Minibinder design against a Fur family peroxide stress regulator

The target is a Fur family transcriptional regulator of the peroxide stress response from Thermotomaculum hydrothermale. Its sequence is: MNLKEYIMQTTLSNINVKDILKKANLKITPQRILILEVIKEKGHATIDDIYNQVKKQYPSISIATVYKNIHNLYEKGVLREINPQKDKAFYEITIYNHSHFICTSCHNIYDIEPCDNQIIQQCFKEIPGKISELELNVYGICENCAKK

The site runs along the target's N-terminal helical region, from M1 to K23, and takes in loop residues around Y96. The binder is a helical protein of 89 residues that meets the site mainly with its third and fourth helices. It starts as: SGRLNRLFSRLIELLEELIREAKQARGRFKRVLRKVREARKRQDADEVVDIYFEAIQILMGLGPISAEFERIGKQIVDTFLMIINELRQ

Co-folded model of the target and the binder:
Amino acid sequence: MNLKEYIMQTTLSNINVKDILKKANLKITPQRILILEVIKEKGHATIDDIYNQVKKQYPSISIATVYKNIHNLYEKGVLREINPQKDKAFYEITIYNHSHFICTSCHNIYDIEPCDNQIIQQCFKEIPGKISELELNVYGICENCAKK
Amino acid sequence: SGRLNRLFSRLIELLEELIREAKQARGRFKRVLRKVREARKRQDADEVVDIYFEAIQILMGLGPISAEFERIGKQIVDTFLMIINELRQ
């Protein structure tokens, strides 16, 4: 496991979601904690996944309230959006930006190691400015689907 | 406590070793080290968490690193988290 992958896994396992909210200057509310815990457990979660879990503890909560909280978390950079089929978004907690492999057959999302910064600089040297972040989504057929 | 003081000493030693091995971002690691030395005096968990996020942000932004640097970096991450856990017991 390389250093960047180690940091991501170790931080998520050991830093509580309250620290993530505090870092983002967001009010710590029970609803936001539960939303982040659902996403942390699943790795990547849809709004429906989140709503179904949050509703178990807050039966009167509307899906609109869940959307509003997810939007606020996204706007503050706590969440990143992944849309593998272009019709349904998945959300993940952002420690740092990393790349994904998305199977176009089974739609599983696989975390992949980030590209070397030197390779990124070489590939994007035409950009007139400084690159602050890069997000790569790689689409293809996973090994399991290729065997079918 | 004695365990906490040993963990801070270990983190300081690891950061000093990392800075000697660093080919990138040495000044930013020196700032992290200064903050850790001050945080040892106050022993506030929230402060150490903030410094941890700064440290990993630097580590995540690096280009190619040596195996030795990677080893030290992992130990720094572990030691930070041990301190945070100890402060939050």

All structures are models, and every effect on binding comes from computation, not experiment. Each step mutates the running best and is compared with it. Mutations are always in the binder.

Step 1 introduces D46→H, V49→T and L62→Q, and predicted affinity decreases. H46 escapes the repulsion from target D19 but gives up the salt bridge to target K22. The more polar T49 and Q62 only graze target D19 and K4, where their predecessors made steady contact.

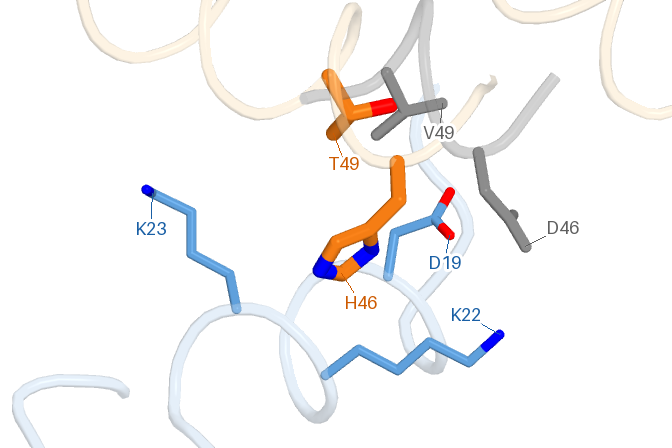
D46→H and V49→T near target D19, K22 and K23, with old side chains gray, new ones orange and target residues blue. These views use one predicted model apiece and draw its polar contacts as dashes; the text goes by what most predictions agree on, which may be fewer bonds.

Step 2, with D46→T, V49→P and I56→P, is expected to be a much weaker binder. Positions 46 and 49 lose hold of the target, and P56 hardly reaches target I7, against which isoleucine rested. Proline lacks the backbone NH that a helix needs, so these mutations may also distort helix 3.

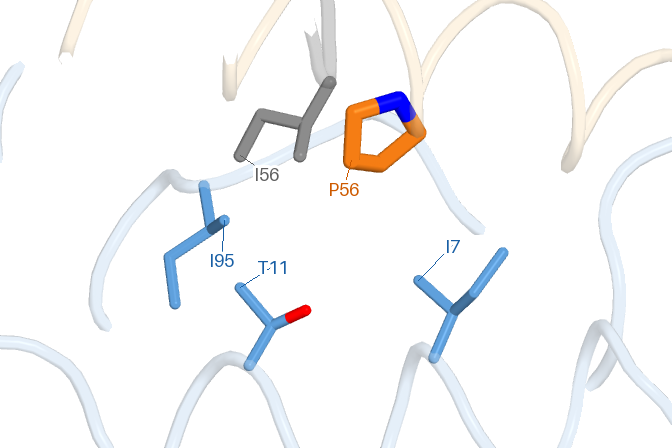
I56→P with target I7, T11 and I95.

In step 3, Y52→F, G61→M and R88→G decrease predicted affinity. F52 still lies against target T11 and I15 but has no hydroxyl to bond to T11. The backbone hydrogen bond from position 61 to target N117 goes too, as does the salt bridge from R88 to target D19. Any of these polar losses could contribute.

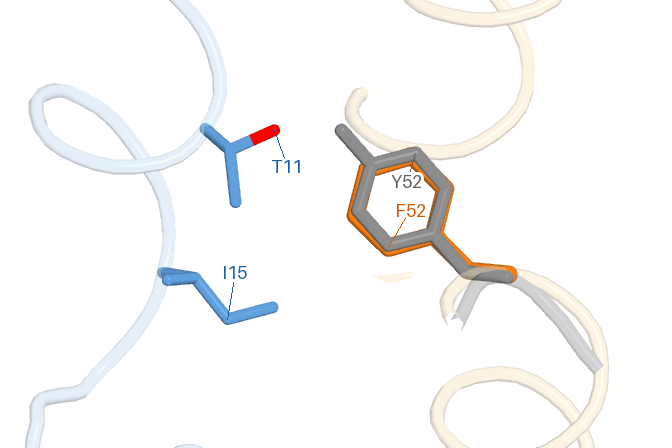
Y52→F with target T11 and I15, the old binder superimposed on the new pose.

Step 4 combines Q24→R and L81→F, and predicted affinity increases. In helix 4, F81 keeps leucine's contacts with target T10, N14 and I15 and also reaches T11. Position 24 stays off the interface, so broader coverage by the ring is the likelier cause. This becomes the running best.

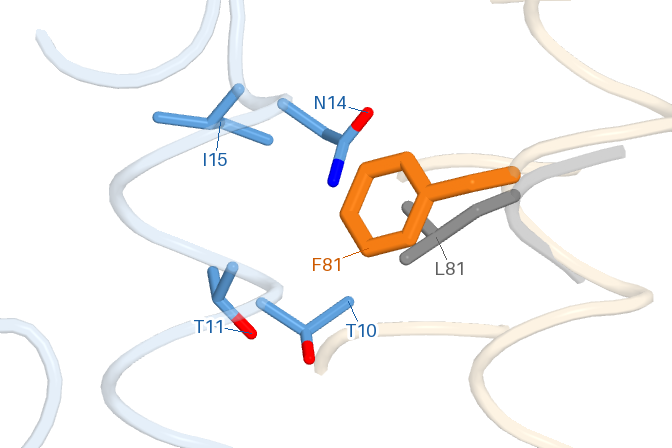
L81→F with target T10, T11, N14 and I15.

F81→N and N85→Y, in step 5, give what is expected to be a weaker binder. The small, polar N81 touches only target N14, leaving T10, T11 and I15. Y85 finds no lasting contact to compensate.

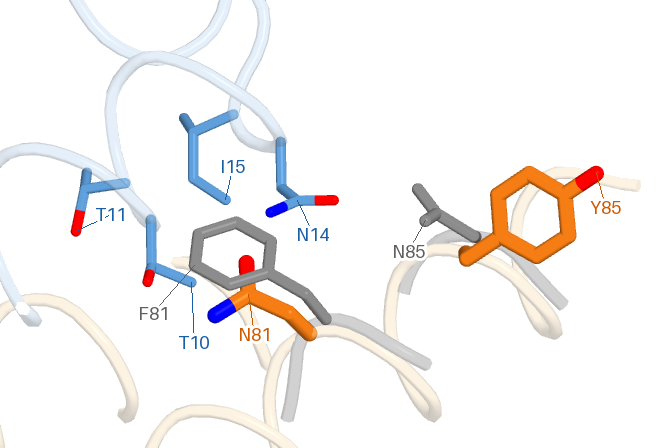
F81→N and N85→Y with target T10, T11, N14 and I15.

Step 6 makes D46→F, V48→F and L62→Y, and the result is expected to bind more strongly. F46 trades the salt bridge to target K22 for packing against D19, K22 and K23, and removes the like-charge repulsion with D19. Lysine's long hydrocarbon stem can be a good surface for a ring. Binder D50 also gains a salt bridge to target K23, while F48 stays off the target and Y62 keeps the backbone bond to K4. The mutations carry forward together.

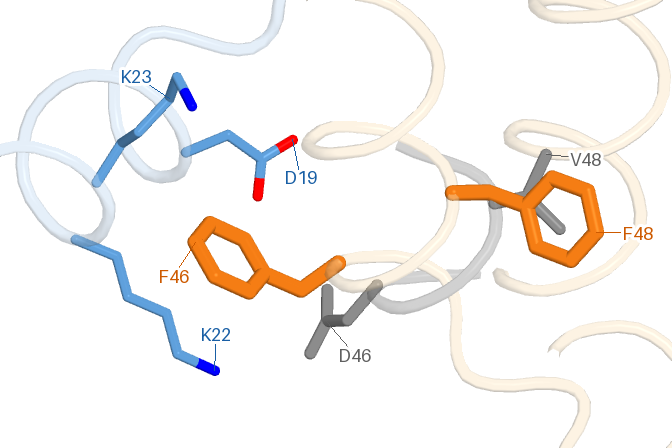
D46→F and V48→F with target D19, K22 and K23.

With Y52→H, G73→L and R88→K in step 7, predicted affinity decreases sharply. H52 loses the hydrogen bond to target T11 and most of its contact there. K88 preserves the salt bridge to D19, and L73 adds packing on target L3. Position 52 is a plausible cause, though leucine could also crowd the space that glycine left.

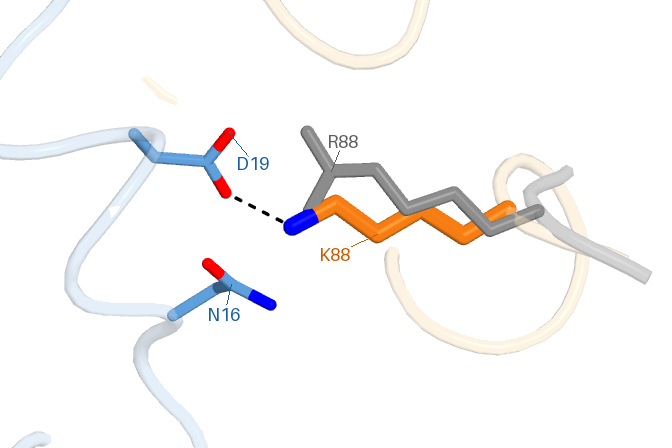
R88→K with target N16 and D19.

Step 8 tries I12→E, A25→G and I65→V, with predicted affinity essentially unchanged. Positions 12 and 25 are away from the interface. The shorter V65 no longer reaches target L3, a contact that seems dispensable. The running best stays.

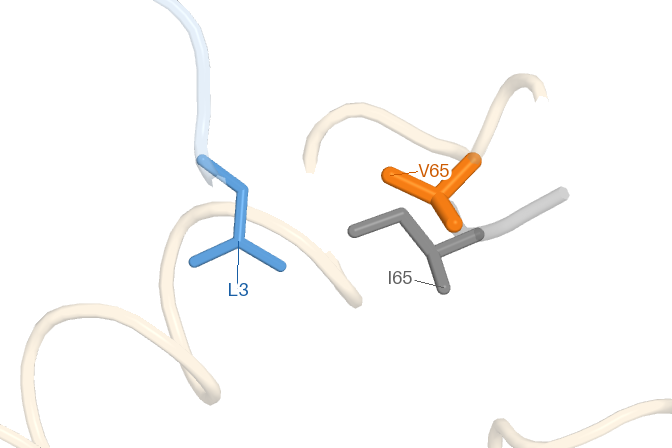
I65→V with target L3.

In step 9, Y52→F, G73→A and F81→L yield a design expected to be much weaker. F52 again cannot hydrogen bond to target T11, and L81 withdraws from the same residue. A73 gains contact with target L3, but the loosened hold around T11 may outweigh it.

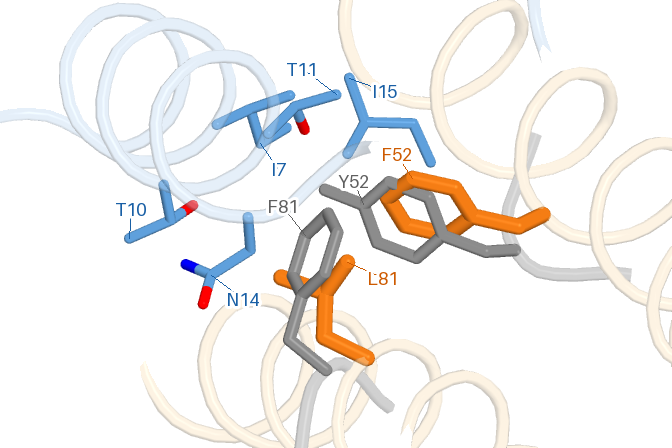
F81→L and Y52→F with target I7, T10, T11, N14 and I15.

Step 10 brings F46→H, Y62→Q and F81→E, and predicted affinity falls steeply. H46 hydrogen bonds to target D19 and K22 but covers less of that patch, while Q62 keeps the backbone bond to K4. E81 puts a charge on an uncharged surface and loses target T11, as does the hydroxyl of binder Y52. The new polar bonds apparently cannot make up for these losses.

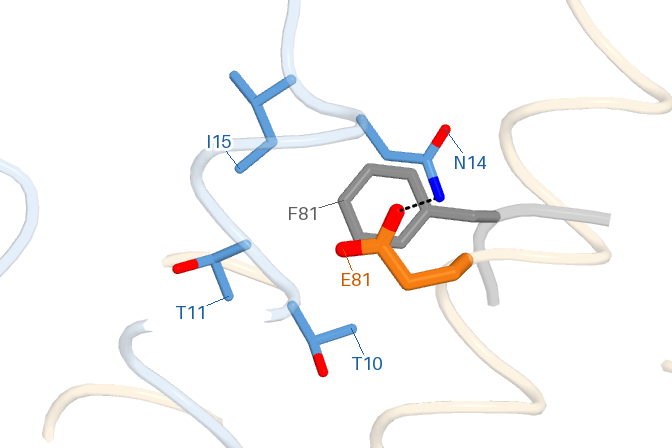
F81→E with target T10, T11, N14 and I15.

Q57→N and G73→A leave predicted affinity about level in step 11, and neither is kept. N57, like glutamine, only brushes target Y96, and A73 rests against target L3. Alanine thus seems tolerated here, which points to positions 52 and 81 for the drop in step 9.

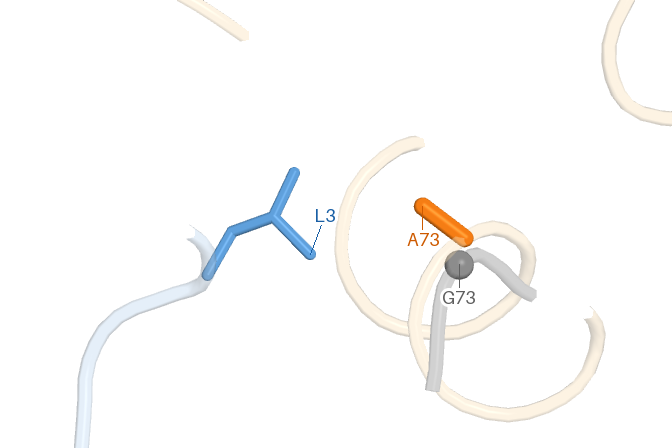
G73→A with target L3.

Step 12, with E17→R, D50→E and M60→A, is expected to be a stronger binder. A60 retains target Y96 but loses methionine's contacts with K4, I7 and M8, and E50 drops the salt bridge to K23. R17 is off the interface. Binder Q57 now packs against target Y96 and L59 against L3, so the smaller residue may let helix 3 seat better, but the contacts do not clearly explain the gain. This is the new running best.

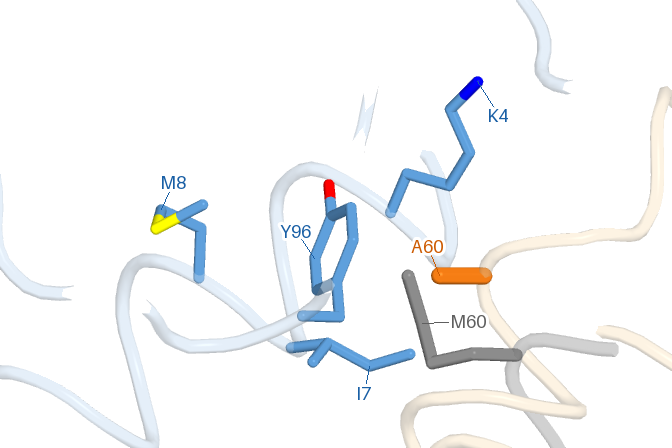
M60→A with target K4, I7, M8 and Y96.

For step 13, the mutations are F53→A, V77→T and F81→T, and the decrease in predicted affinity is large. F53 bridged target T11, I15, K23 and I95, whereas alanine scarcely reaches I15. T81 holds only N14, now with a hydrogen bond, and T77 keeps valine's contacts with Y6 and T10. The binder shifts and loses contacts along the target's I95 to N97 loop, suggesting that the rings help set its position.

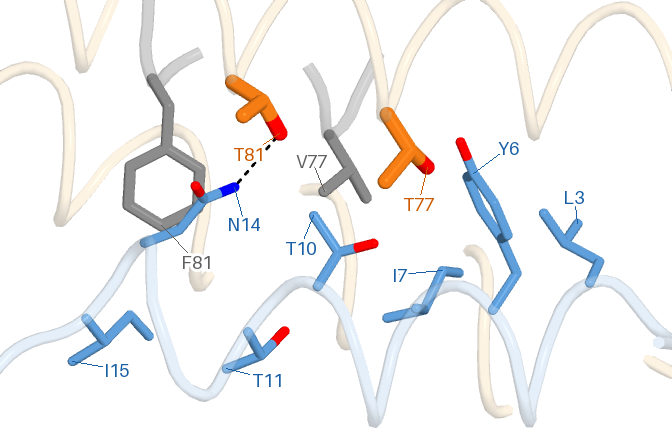
F81→T and V77→T with target L3, Y6, I7, T10, T11, N14 and I15.

Step 14 pairs Y52→W with K74→M, and predicted affinity decreases. Despite its size, W52 makes little contact with target T11 and no hydrogen bond. M74 packs against target L3 and Y6 as lysine did, but lacks the amine that bonded to the backbone of M1.

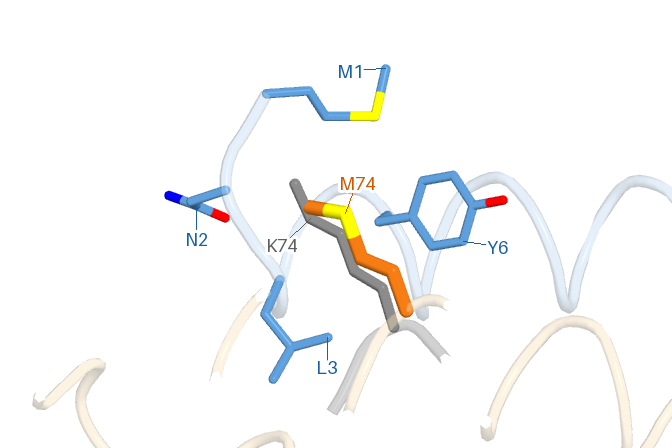
K74→M with target M1, N2, L3 and Y6.

In step 15, R28→K, F46→Y and G61→N make no appreciable difference to predicted affinity. Y46 covers target D19, K22 and K23 as phenylalanine did and adds a hydrogen bond to the K23 backbone. Positions 28 and 61 are clear of the target. Either ring seems to serve, and the running best is retained.

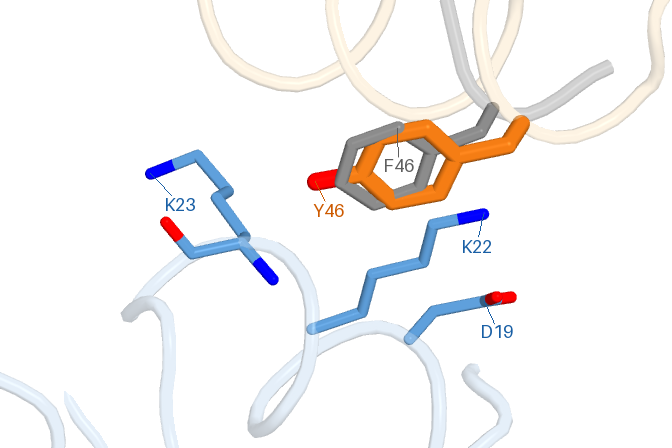
F46→Y with target D19, K22 and K23.

I56→H and K74→Q, in step 16, are expected to weaken binding greatly. H56 keeps target I7 but loses I95, and binder Q57 lets go of Y96 and N97. Q74 preserves the bond to the M1 backbone but leaves L3. Both are probably poorer partners for these aliphatic target residues.

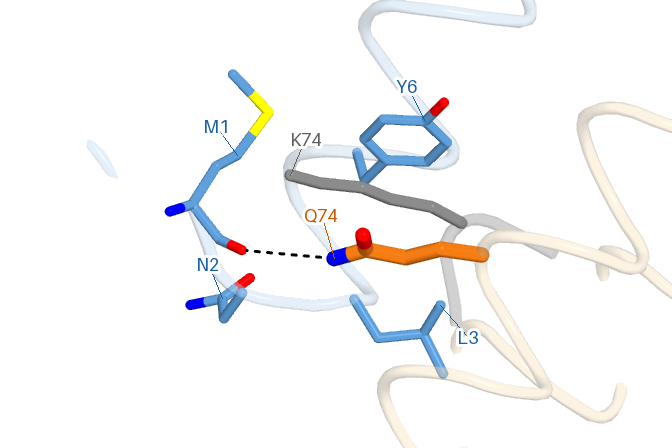
K74→Q with target M1, N2, L3 and Y6.

Step 17 applies F53→Y, L59→E and R88→N, and predicted affinity decreases markedly. Y53 keeps target I15 and K23 but loses T11 and I95. E59 sets a charge against hydrophobic target I7 and leaves L3, while N88 cannot form the salt bridge to D19. Their separate effects are unresolved.

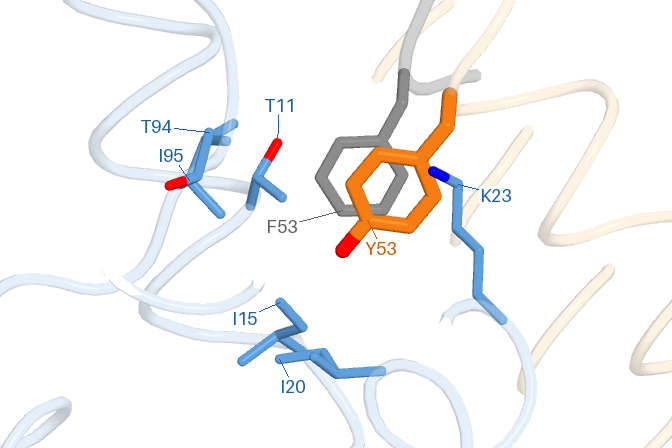
F53→Y with target T11, I15, I20, K23, T94 and I95.

The best design overall comes from step 12 and carries the mutations of steps 4, 6 and 12. It has a confidently modelled interface and is expected to be a much stronger binder than the start. Its sequence is: SGRLNRLFSRLIELLERLIREAKRARGRFKRVLRKVREARKRQDAFEFVEIYFEAIQILAGYGPISAEFERIGKQIVDTFFMIINELRQ

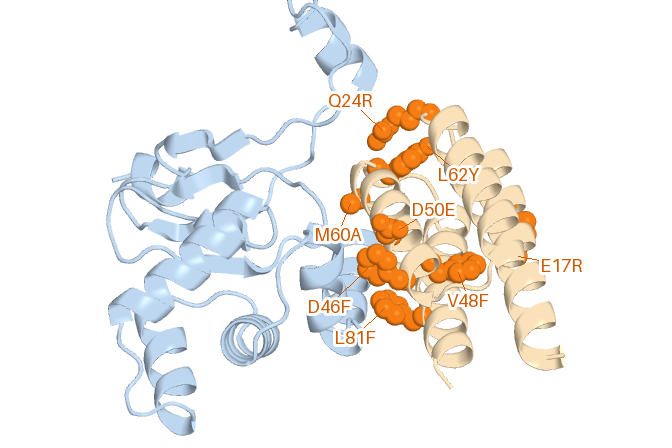
The whole final complex, with the target pale blue, the binder pale orange and side chains that differ from the start as orange spheres.

Since mutations came in groups, preferences at single positions are inferences. The predictions favor aromatic coverage of this target: phenylalanine at binder position 81 over target T10, T11, N14 and I15, phenylalanine at 53 spanning T11, I15, K23 and I95, and phenylalanine or tyrosine at 46 against D19, K22 and K23. Binder I56, L59 and V77 supply aliphatic contact along the target's first helix, and alanine suffices at 60, beside Y96.

The favored polar contacts are binder Y52 to target T11, K74 to the M1 backbone and R88 to D19, with Q57 and D78 also bonding to N97 and Y6 in the model. Every design that replaces Y52 is predicted to be weaker. The predictions also argue against prolines in helix 3, smaller residues at 53 or 81, and polar or charged side chains at 56, 59 or 81.